Researcher: What surface does this nanobody cover on its target, the NlpE N-terminal domain-containing protein from Algoriphagus?

Modeller: A strand and nearby loops, where hydrophobic side chains lie among charged ones. Every structure and outcome here reflects a prediction of the interface, with nothing measured in a lab.

Researcher: The target sequence is: MFWKRTKIKLLFYAMLFTLIACSQIRNEDEELVEYIAKITASKSPEGNFIILADNGCSGCRKIVQQYSLSHPQEEFETTLIIRDIKTLDMVKDDFWDFSGKLFIDSLRVYEKTDLNLPPAISFSIQNGKIKPLPLDLDI

The starting nanobody is: QVQLQESGGGLVQAGGSLRLSCVASGRTPRIYTAVWFRQAPGKERKFVAAIQGEATDYAESVKGRFTISRDNAKNTVHLQMNSLKPEDTAVYYCHSSFDPRGNYYWGKGTQVTVSS

Computed backbone of the complex, before any changes:
Amino acid sequence: MFWKRTKIKLLFYAMLFTLIACSQIRNEDEELVEYIAKITASKSPEGNFIILADNGCSGCRKIVQQYSLSHPQEEFETTLIIRDIKTLDMVKDDFWDFSGKLFIDSLRVYEKTDLNLPPAISFSIQNGKIKPLPLDLDI
Amino acid sequence: QVQLQESGGGLVQAGGSLRLSCVASGRTPRIYTAVWFRQAPGKERKFVAAIQGEATDYAESVKGRFTISRDNAKNTVHLQMNSLKPEDTAVYYCHSSFDPRGNYYWGKGTQVTVSS
């Protein structure tokens, strides 16, 4: 009797954890789109997005700059968001001539979300859904 | 070309007050976003306060003592600094933009010195 009850409880907890994990994945994508909508003042954000933590990743700055130089038309369609502002040295030193859209999370809205993004991330939003962007920011 | 000018810095005794101003010169729209940073000698530049539209945010170390505001008629952003402490001694920088999607423009800074 105890063995059967223990197995049933373990199956219940495994199902509950699976449901929680699935919900977290969906909520994170929705929260990311909502964060971008708030920062850009756009109801339906679309296009290419790059989000950088201020002073977070110097190698990522170089990759974003190289992407911008080699893809000038995509840069025009690309939105760069600087979050976790500390000094804004990367905007002053590295992105002063960025020809795409540049937004700074000046009210530190990111810190009020449940998002846990890496220091640099890129993606596209197409029809309200997040899609991969071919930009390797893991360097 | 747009230029930002900070003013209102100076020497003040601890417990005193100063009011900093950040003015955009030239033909510019009204300031929409402004961020104050400060940098003490030999230290990293740090966030102090921001205003965007009607929303504000403050570093914890200045909350309740400093107030950021915008005067649209004069196209000026102010930082009212009350109950000043020696640790508030720094060069204060204003970064401003005229639209939430626009580029930021930089000031040259104004010195604040708080004596004990």
């Amino acid at each position: 009797m105890f063995w059967k009850r223990t197995k049933i409880k373990l199956l219940f907890y495994a199902m509950l954890f699976t449901l929680i994990a699935c919900s977290q994945i969906r909520n994170e994508d929705e929260e990311l789109v909502e964060y971008i909508a708030k920062i850009t003042a756009s109801k339906s954000p679309e296009g290419n997005f790059i989000i950088l933590a201020d002073n977070g990743c110097s190698g990522c700055r170089k990759i974003v700059q190289q992407y911008s130089l080699s893809h000038p038309q995509e840069e025009f369609e690309t939105t760069l968001i600087i979050r976790d502002i500390k000094t804004l040295d990367m905007v002053k030193d590295d992105f002063w001539d960025f020809s795409g859209k540049l937004f700074i999370d000046s009210l530190r809205v990111y810190e009020k979300t449940d998002l846990n993004l890496p220091p640099a991330i890129s993606f596209s939003i197409q029809n309200g859904k997040i899609k991969p962007l071919p930009l390797d920011l893991d360097i | 070309q747009v230029q930002l000018q900070e003013s209102g810095g100076g020497l003040v005794q601890a417990g005193g007050s100063l009011r900093l101003s950040c003015v955009a010169s030239g033909r510019t729209p009204r300031i929409y976003t402004a961020v104050w940073f400060r940098q003490a000698p030999g230290k990293e530049r740090k966030f102090v306060a921001a205003i965007q539209g009607e929303a504000t945010d403050y570093a914890e170390s200045v909350k309740g003592r400093f107030t950021i505001s915008r005067d649209n008629a004069k196209n000026t952003v102010h930082l009212q600094m009350n109950s000043l402490k020696p640790e508030d001694t720094a060069v204060y920088y204003c970064h401003s933009s005229f639209d939430p999607r626009g580029n930021y423009y930089w000031g040259k800074g104004t010195q604040v010195t708080v004596s004990s």

Numbering runs sequentially along each chain, without an antibody scheme. The first round changes the binder's Gln52 to Ile and Ala59 to Asp. What happens?

Modeller: This is expected to be a much weaker binder than its parent, the best design so far. In CDR2, Gln52 lies against target Leu107 and Ala59 grazes target Arg108. The variant has no reliable pose, so neither mutation can be singled out.

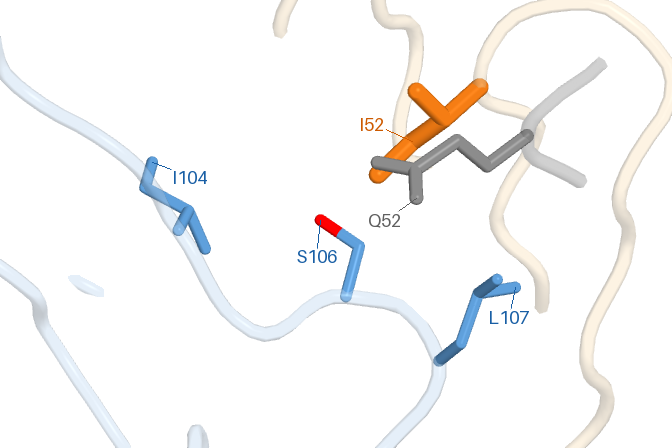
Gln52 to Ile near target Ile104, Ser106 and Leu107, with the old side chain gray, the new one orange and target residues blue. Throughout, dashed lines are the polar contacts of just the one model drawn; the text follows the consensus of the predictions, so the two can differ.

Researcher: What about His95 to Leu, in CDR3?

Modeller: A stronger binder is expected, and it becomes the parent. Histidine brushes target Thr87 and Leu88, while leucine brushes target Leu88 and Ile104, hydrophobic neighbours that probably suit it better. The binder's Tyr104 also trades a hydrogen bond with target Ser106 for one with the backbone of target Ile104.

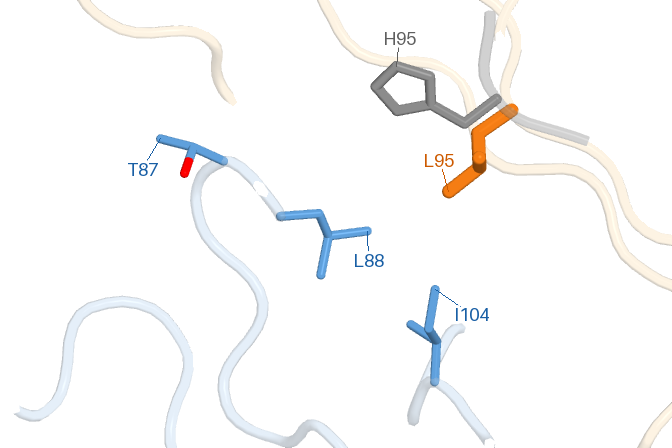
His95 to Leu beside target Thr87, Leu88 and Ile104.

Researcher: Val35 to Tyr, Gln52 to Ile and Asp57 to Tyr?

Modeller: Expect a much weaker binder, with no dependable placement. In the parent, Val35 in CDR1 meets target Ser106, Gln52 and Asp57 meet target Leu107, and Asp57 forms a salt bridge with target Arg108. Tyrosine cannot supply that charge, and the added bulk may crowd the site.

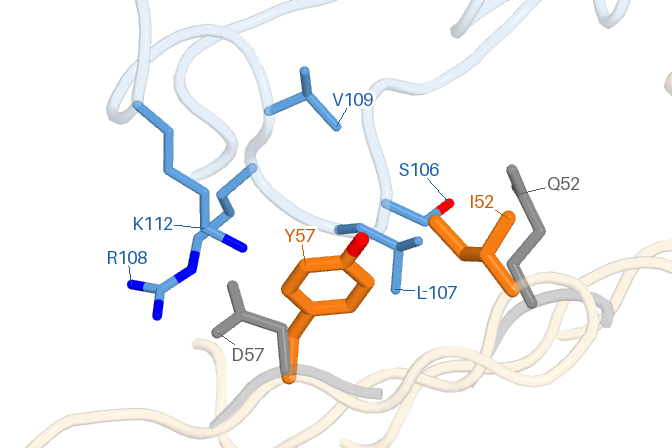
Asp57 to Tyr and Gln52 to Ile, overlaid on the parent's pose near target Ser106, Leu107 and Arg108.

Researcher: And Ala55 to Ile alone?

Modeller: It is expected to be a weaker binder. Isoleucine turns a light CDR2 touch on target Leu107 into fuller packing, but the binder loses Tyr104's hydrogen bond and Glu44's contact with target Thr87. The larger group may nudge the whole nanobody.

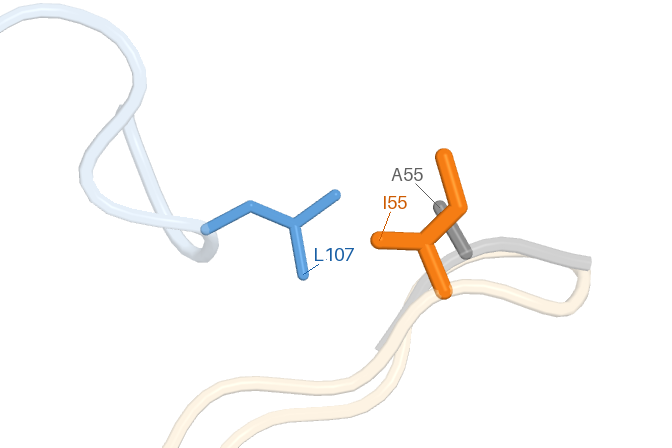
Ala55 to Ile beside target Leu107.

Researcher: Next come Thr33 to Gln, Val35 to Glu and Tyr58 to Gln.

Modeller: That variant is expected to be a much weaker binder, and its position is unresolved. The parent's Thr33 and Val35 sit by target Ser106, and Tyr58 has a backbone hydrogen bond with target Arg108. Burying a charge at 35 could be costly, though nothing isolates it.

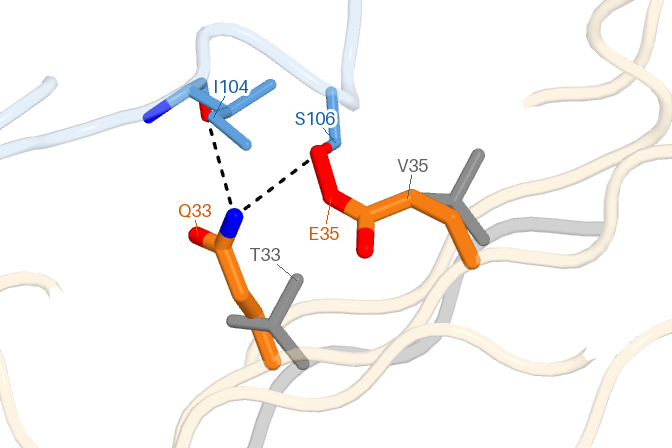
Val35 to Glu and Thr33 to Gln near target Ile104 and Ser106.

Researcher: How do Gly102 to Asn and Asn103 to Lys fare?

Modeller: Together they give what is expected to be a stronger binder, and both carry forward. Like the glycine, Asn102 only skims target Leu102, while Lys103 adds a faint contact with target Trp96. These small CDR3 differences don't explain the gain.

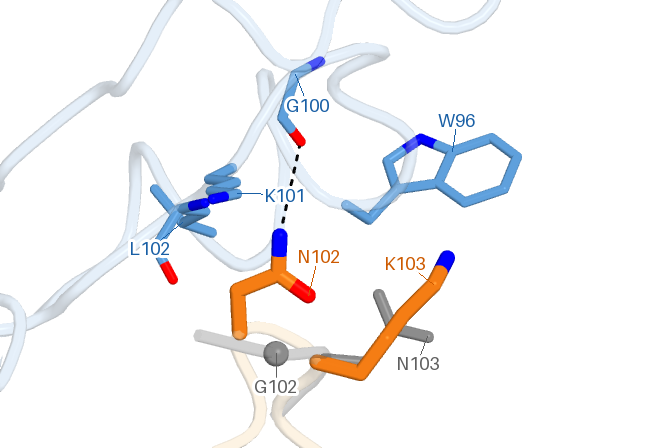
Gly102 to Asn and Asn103 to Lys near target Trp96, Lys101 and Leu102.

Researcher: Thr33 to Leu, Ala59 to Gln and Asn102 to Leu?

Modeller: The expectation is a weaker binder. Leu33 presses more closely on target Ser106, and position 59 still just reaches target Arg108. However, the binder's position 102 leaves target Leu102, and its Tyr104 leaves target Phe103. A looser CDR3 may outweigh the added packing.

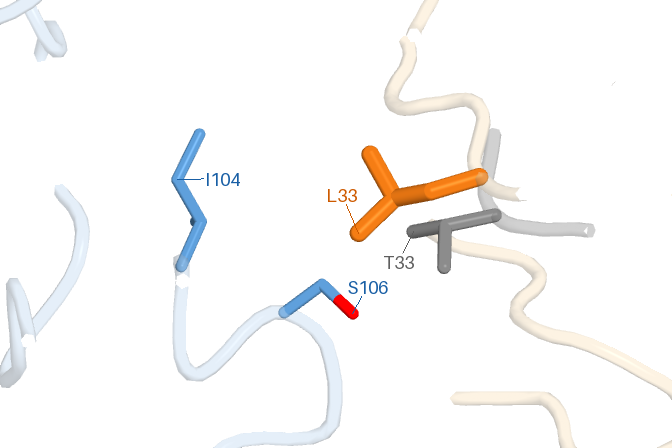
Thr33 to Leu near target Ile104 and Ser106.

Researcher: What of Thr33 to Ile, Val35 to Leu and Leu95 to Lys?

Modeller: A much weaker binder is expected, without a credible pose. The parent's Thr33 and Val35 lightly touch target Ser106. Lysine would bring a charge to where Leu95 meets target Leu88 and Ile104, a plausible but unseparated cause.

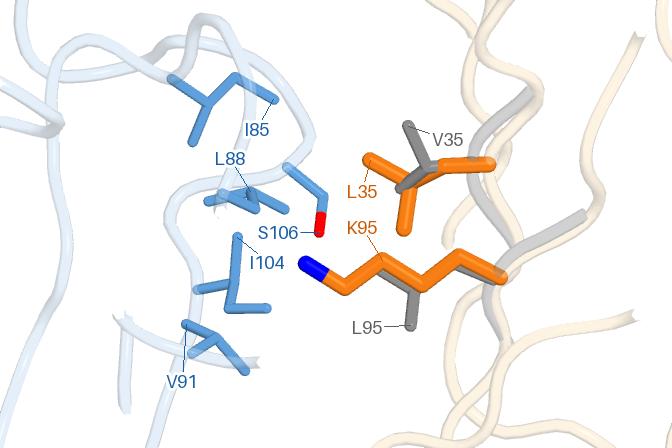
Leu95 to Lys and Val35 to Leu, overlaid on the parent's pose near target Leu88, Ile104 and Ser106.

Researcher: Suppose only Tyr104 changes, to Phe.

Modeller: Then it is expected to be a weaker binder. Tyrosine lies along target Leu102, Phe103 and Ile104 and hydrogen bonds to the last one's backbone. Phenylalanine keeps only the packing on target Ile104, suggesting that the hydroxyl holds the ring against the strand.

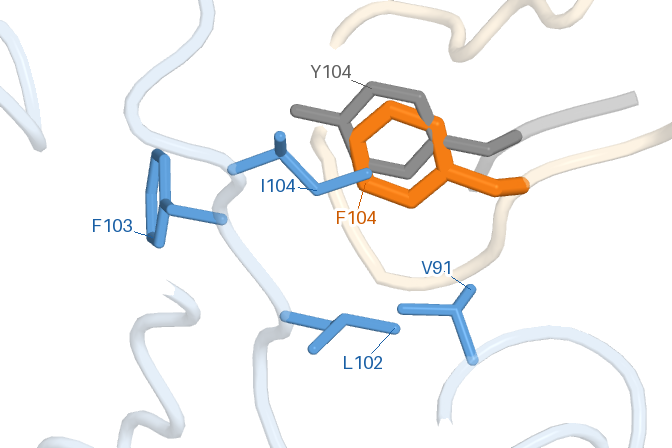
Tyr104 to Phe beside target Leu102, Phe103 and Ile104.

Researcher: Val35 to Ala, Ala55 to Thr and Asp57 to Ser?

Modeller: This combination is expected to be a much weaker binder, and no clear complex emerges. Val35 grazes target Ser106 in the parent, while Ala55 and Asp57 rest on target Leu107. Serine removes the charge paired with target Arg108, which may contribute.

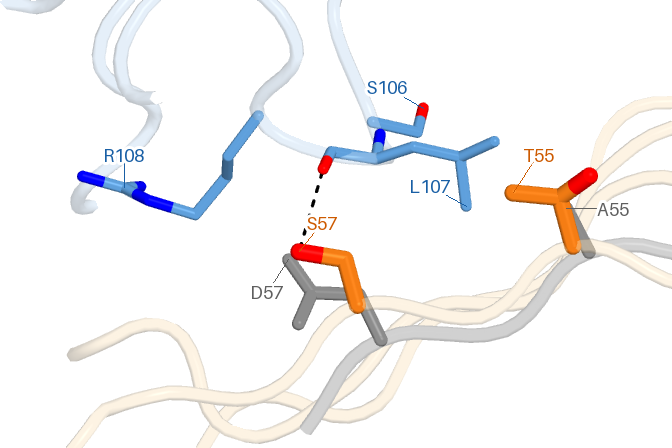
Asp57 to Ser and Ala55 to Thr near target Ser106, Leu107 and Arg108.

Researcher: How about Gln52 to Met, Asp57 to Trp and Asn102 to Leu?

Modeller: They are expected to make a much weaker binder, whose docking is uncertain. Two polar residues on target Leu107 become hydrophobic, as does the one skimming target Leu102. Losing the acid beside target Arg108 is again a suspect.

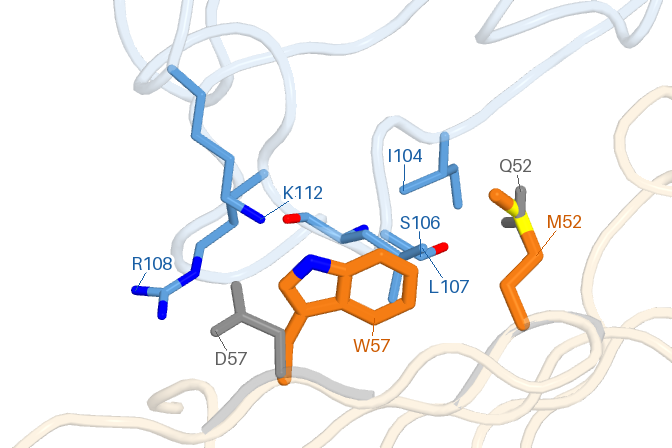
Asp57 to Trp and Gln52 to Met, overlaid on the parent's pose near target Leu107, Arg108 and Lys112.

Researcher: Leu95 to Pro with Tyr104 to Glu?

Modeller: The pair is expected to be a much weaker binder, with no trustworthy pose. Both original residues touch target Ile104. Proline may distort the base of CDR3, and glutamate puts a charge where a ring covers hydrophobic side chains.

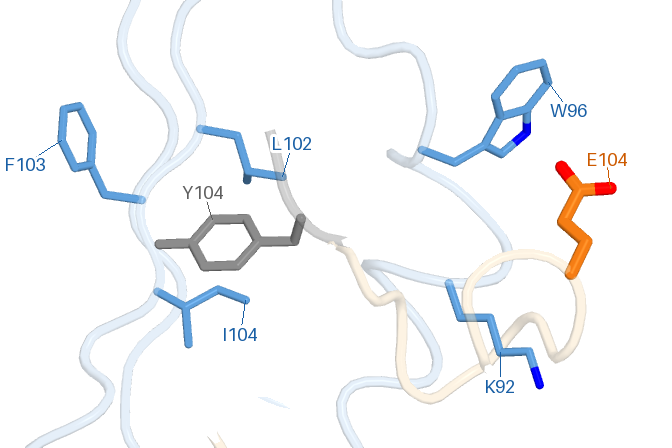
Tyr104 to Glu, overlaid on the parent's pose near target Leu102, Phe103 and Ile104.

Researcher: And Ala50 to Ile with Leu95 to Pro?

Modeller: Here too a much weaker binder is expected, and it cannot be placed reliably. Ala50 in CDR2 already fits against target Ser106, perhaps leaving little room. Replacing the leucine by target Leu88 and Ile104 with proline could also account for it.

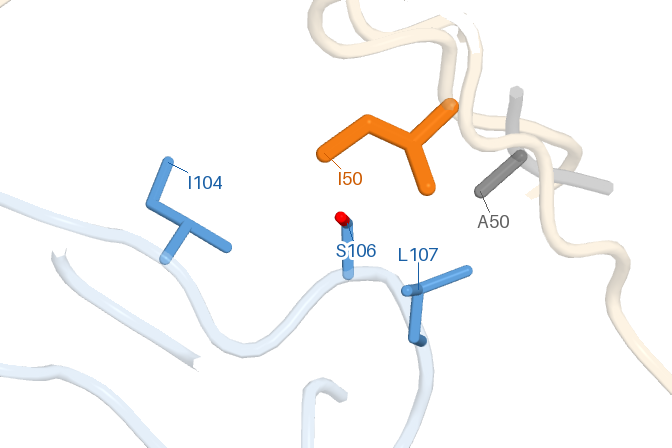
Ala50 to Ile near target Ile104, Ser106 and Leu107.

Researcher: What do Asp99 to Glu and Pro100 to Gly do?

Modeller: The result is expected to be a stronger binder, so it becomes the parent. Neither position holds a steady target contact, before or after. Yet the binder's Asn102 gains a hydrogen bond to the backbone of target Leu102, perhaps because a more flexible CDR3 can settle against the strand.

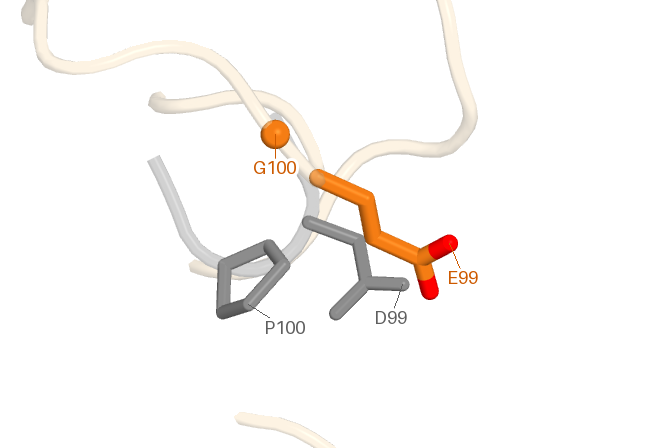
Pro100 to Gly and Asp99 to Glu, with the old binder overlaid on the new pose and no target residue close enough to draw.

Researcher: Ala55 to Ile together with Tyr104 to Met?

Modeller: That is expected to be a much weaker binder, lacking a convincing pose. Isoleucine enlarges the residue on target Leu107, which was unfavorable alone. Methionine lacks the ring and hydroxyl that seem to secure tyrosine against target Leu102 and Ile104.

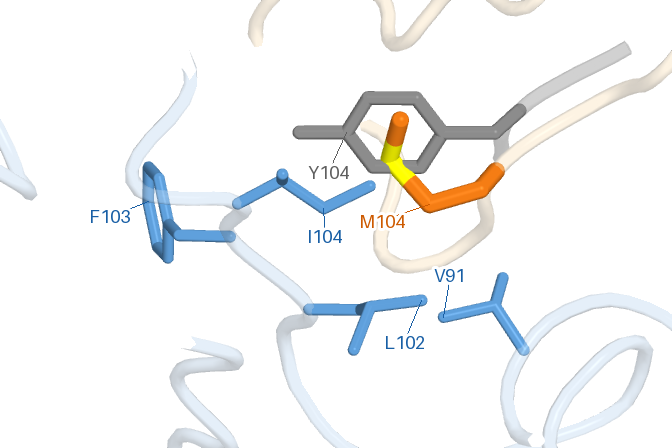
Tyr104 to Met near target Leu102, Phe103 and Ile104.

Researcher: Asn102 to Tyr and Tyr104 to Glu?

Modeller: Expect a much weaker binder, with its orientation in doubt. The parent's Asn102 touches target Lys101 and hydrogen bonds to the backbone of target Gly100 and Leu102, while Tyr104 bonds to that of target Ile104. Changing both probably undoes this hold on the strand.

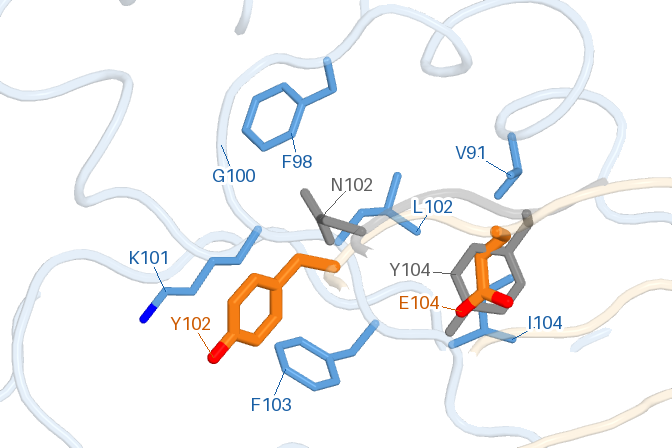
Asn102 to Tyr and Tyr104 to Glu near target Gly100, Lys101, Leu102 and Ile104.

Researcher: What about Leu95 to Gly by itself?

Modeller: It is expected to be a much weaker binder, and no firm pose remains. Leucine's contacts with target Leu88 and Ile104 are light, but removing it may leave a cavity or loosen the base of CDR3.

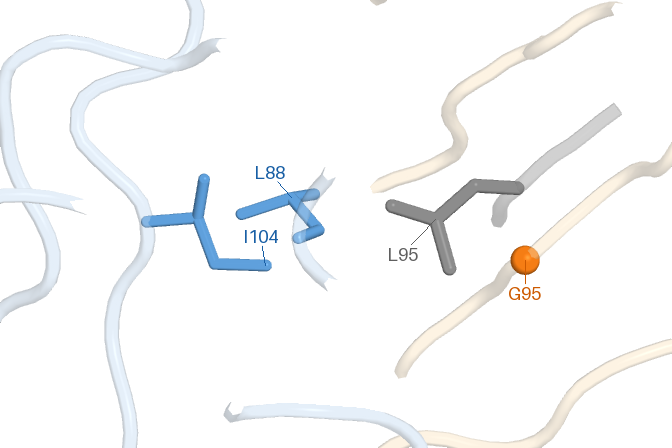
Leu95 to Gly beside target Leu88 and Ile104.

Researcher: And Asp57 to Glu, Tyr58 to Asn and Lys103 to Gly?

Modeller: A stronger binder is expected, and all three are kept. Glu57 lies against target Leu107 and Arg108, and its salt bridge moves from Arg108 to target Lys112. Position 58 loses its bond to target Arg108 and position 103 its touch on target Trp96, while the binder's Phe37 gains target Ile85. The longer acid may help, but the credit cannot be divided.

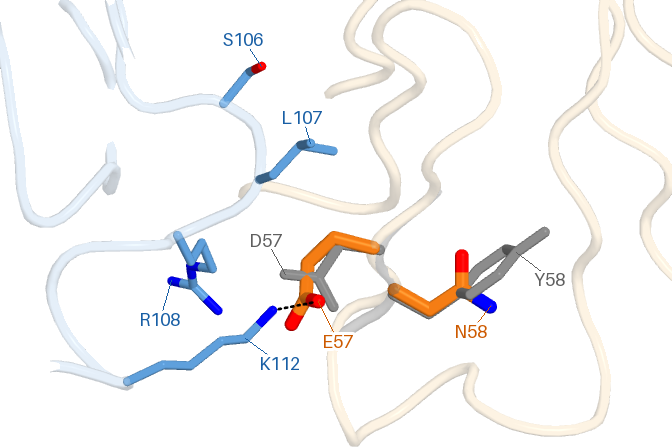
Asp57 to Glu and Tyr58 to Asn near target Leu107, Arg108 and Lys112.

Researcher: Which design is best overall?

Modeller: That last one, with a confidently predicted interface. It is expected to be a much stronger binder than the start, and its sequence is: QVQLQESGGGLVQAGGSLRLSCVASGRTPRIYTAVWFRQAPGKERKFVAAIQGEATENAESVKGRFTISRDNAKNTVHLQMNSLKPEDTAVYYCLSSFEGRNGYYWGKGTQVTVSS

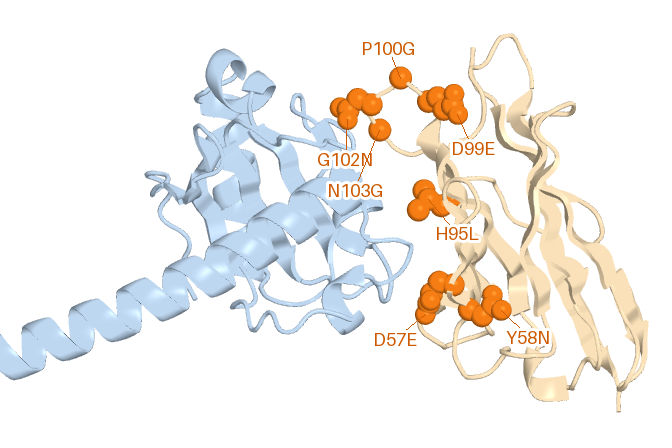
The final complex, with the target pale blue, the binder pale orange and side chains that differ from the start as orange spheres.

Researcher: What does this target want from a binder?

Modeller: The predictions favor hydrophobic cover with well-placed polar groups. In CDR3, that means leucine at 95 near target Leu88 and Ile104, with Asn102 and Tyr104 hydrogen bonding to the target's backbone, perhaps helped by a flexible loop. In CDR2, they favor small residues at 50 and 55, Gln52 bonding to target Ser106, and an acid at 57 near target Arg108 and Lys112.

The framework contributes too, though it was never varied. The binder's Phe37, Phe47 and Trp106 cover target Ile85 and Leu88 between them, and its Arg45 pairs with target Asp89.

The clearest things to avoid are glycine at binder position 95, isoleucine at 55 and losing Tyr104's hydroxyl. Removing the acid at 57 or changing Val35 or Gln52 also looks unfavorable, although that evidence comes only from combined mutations.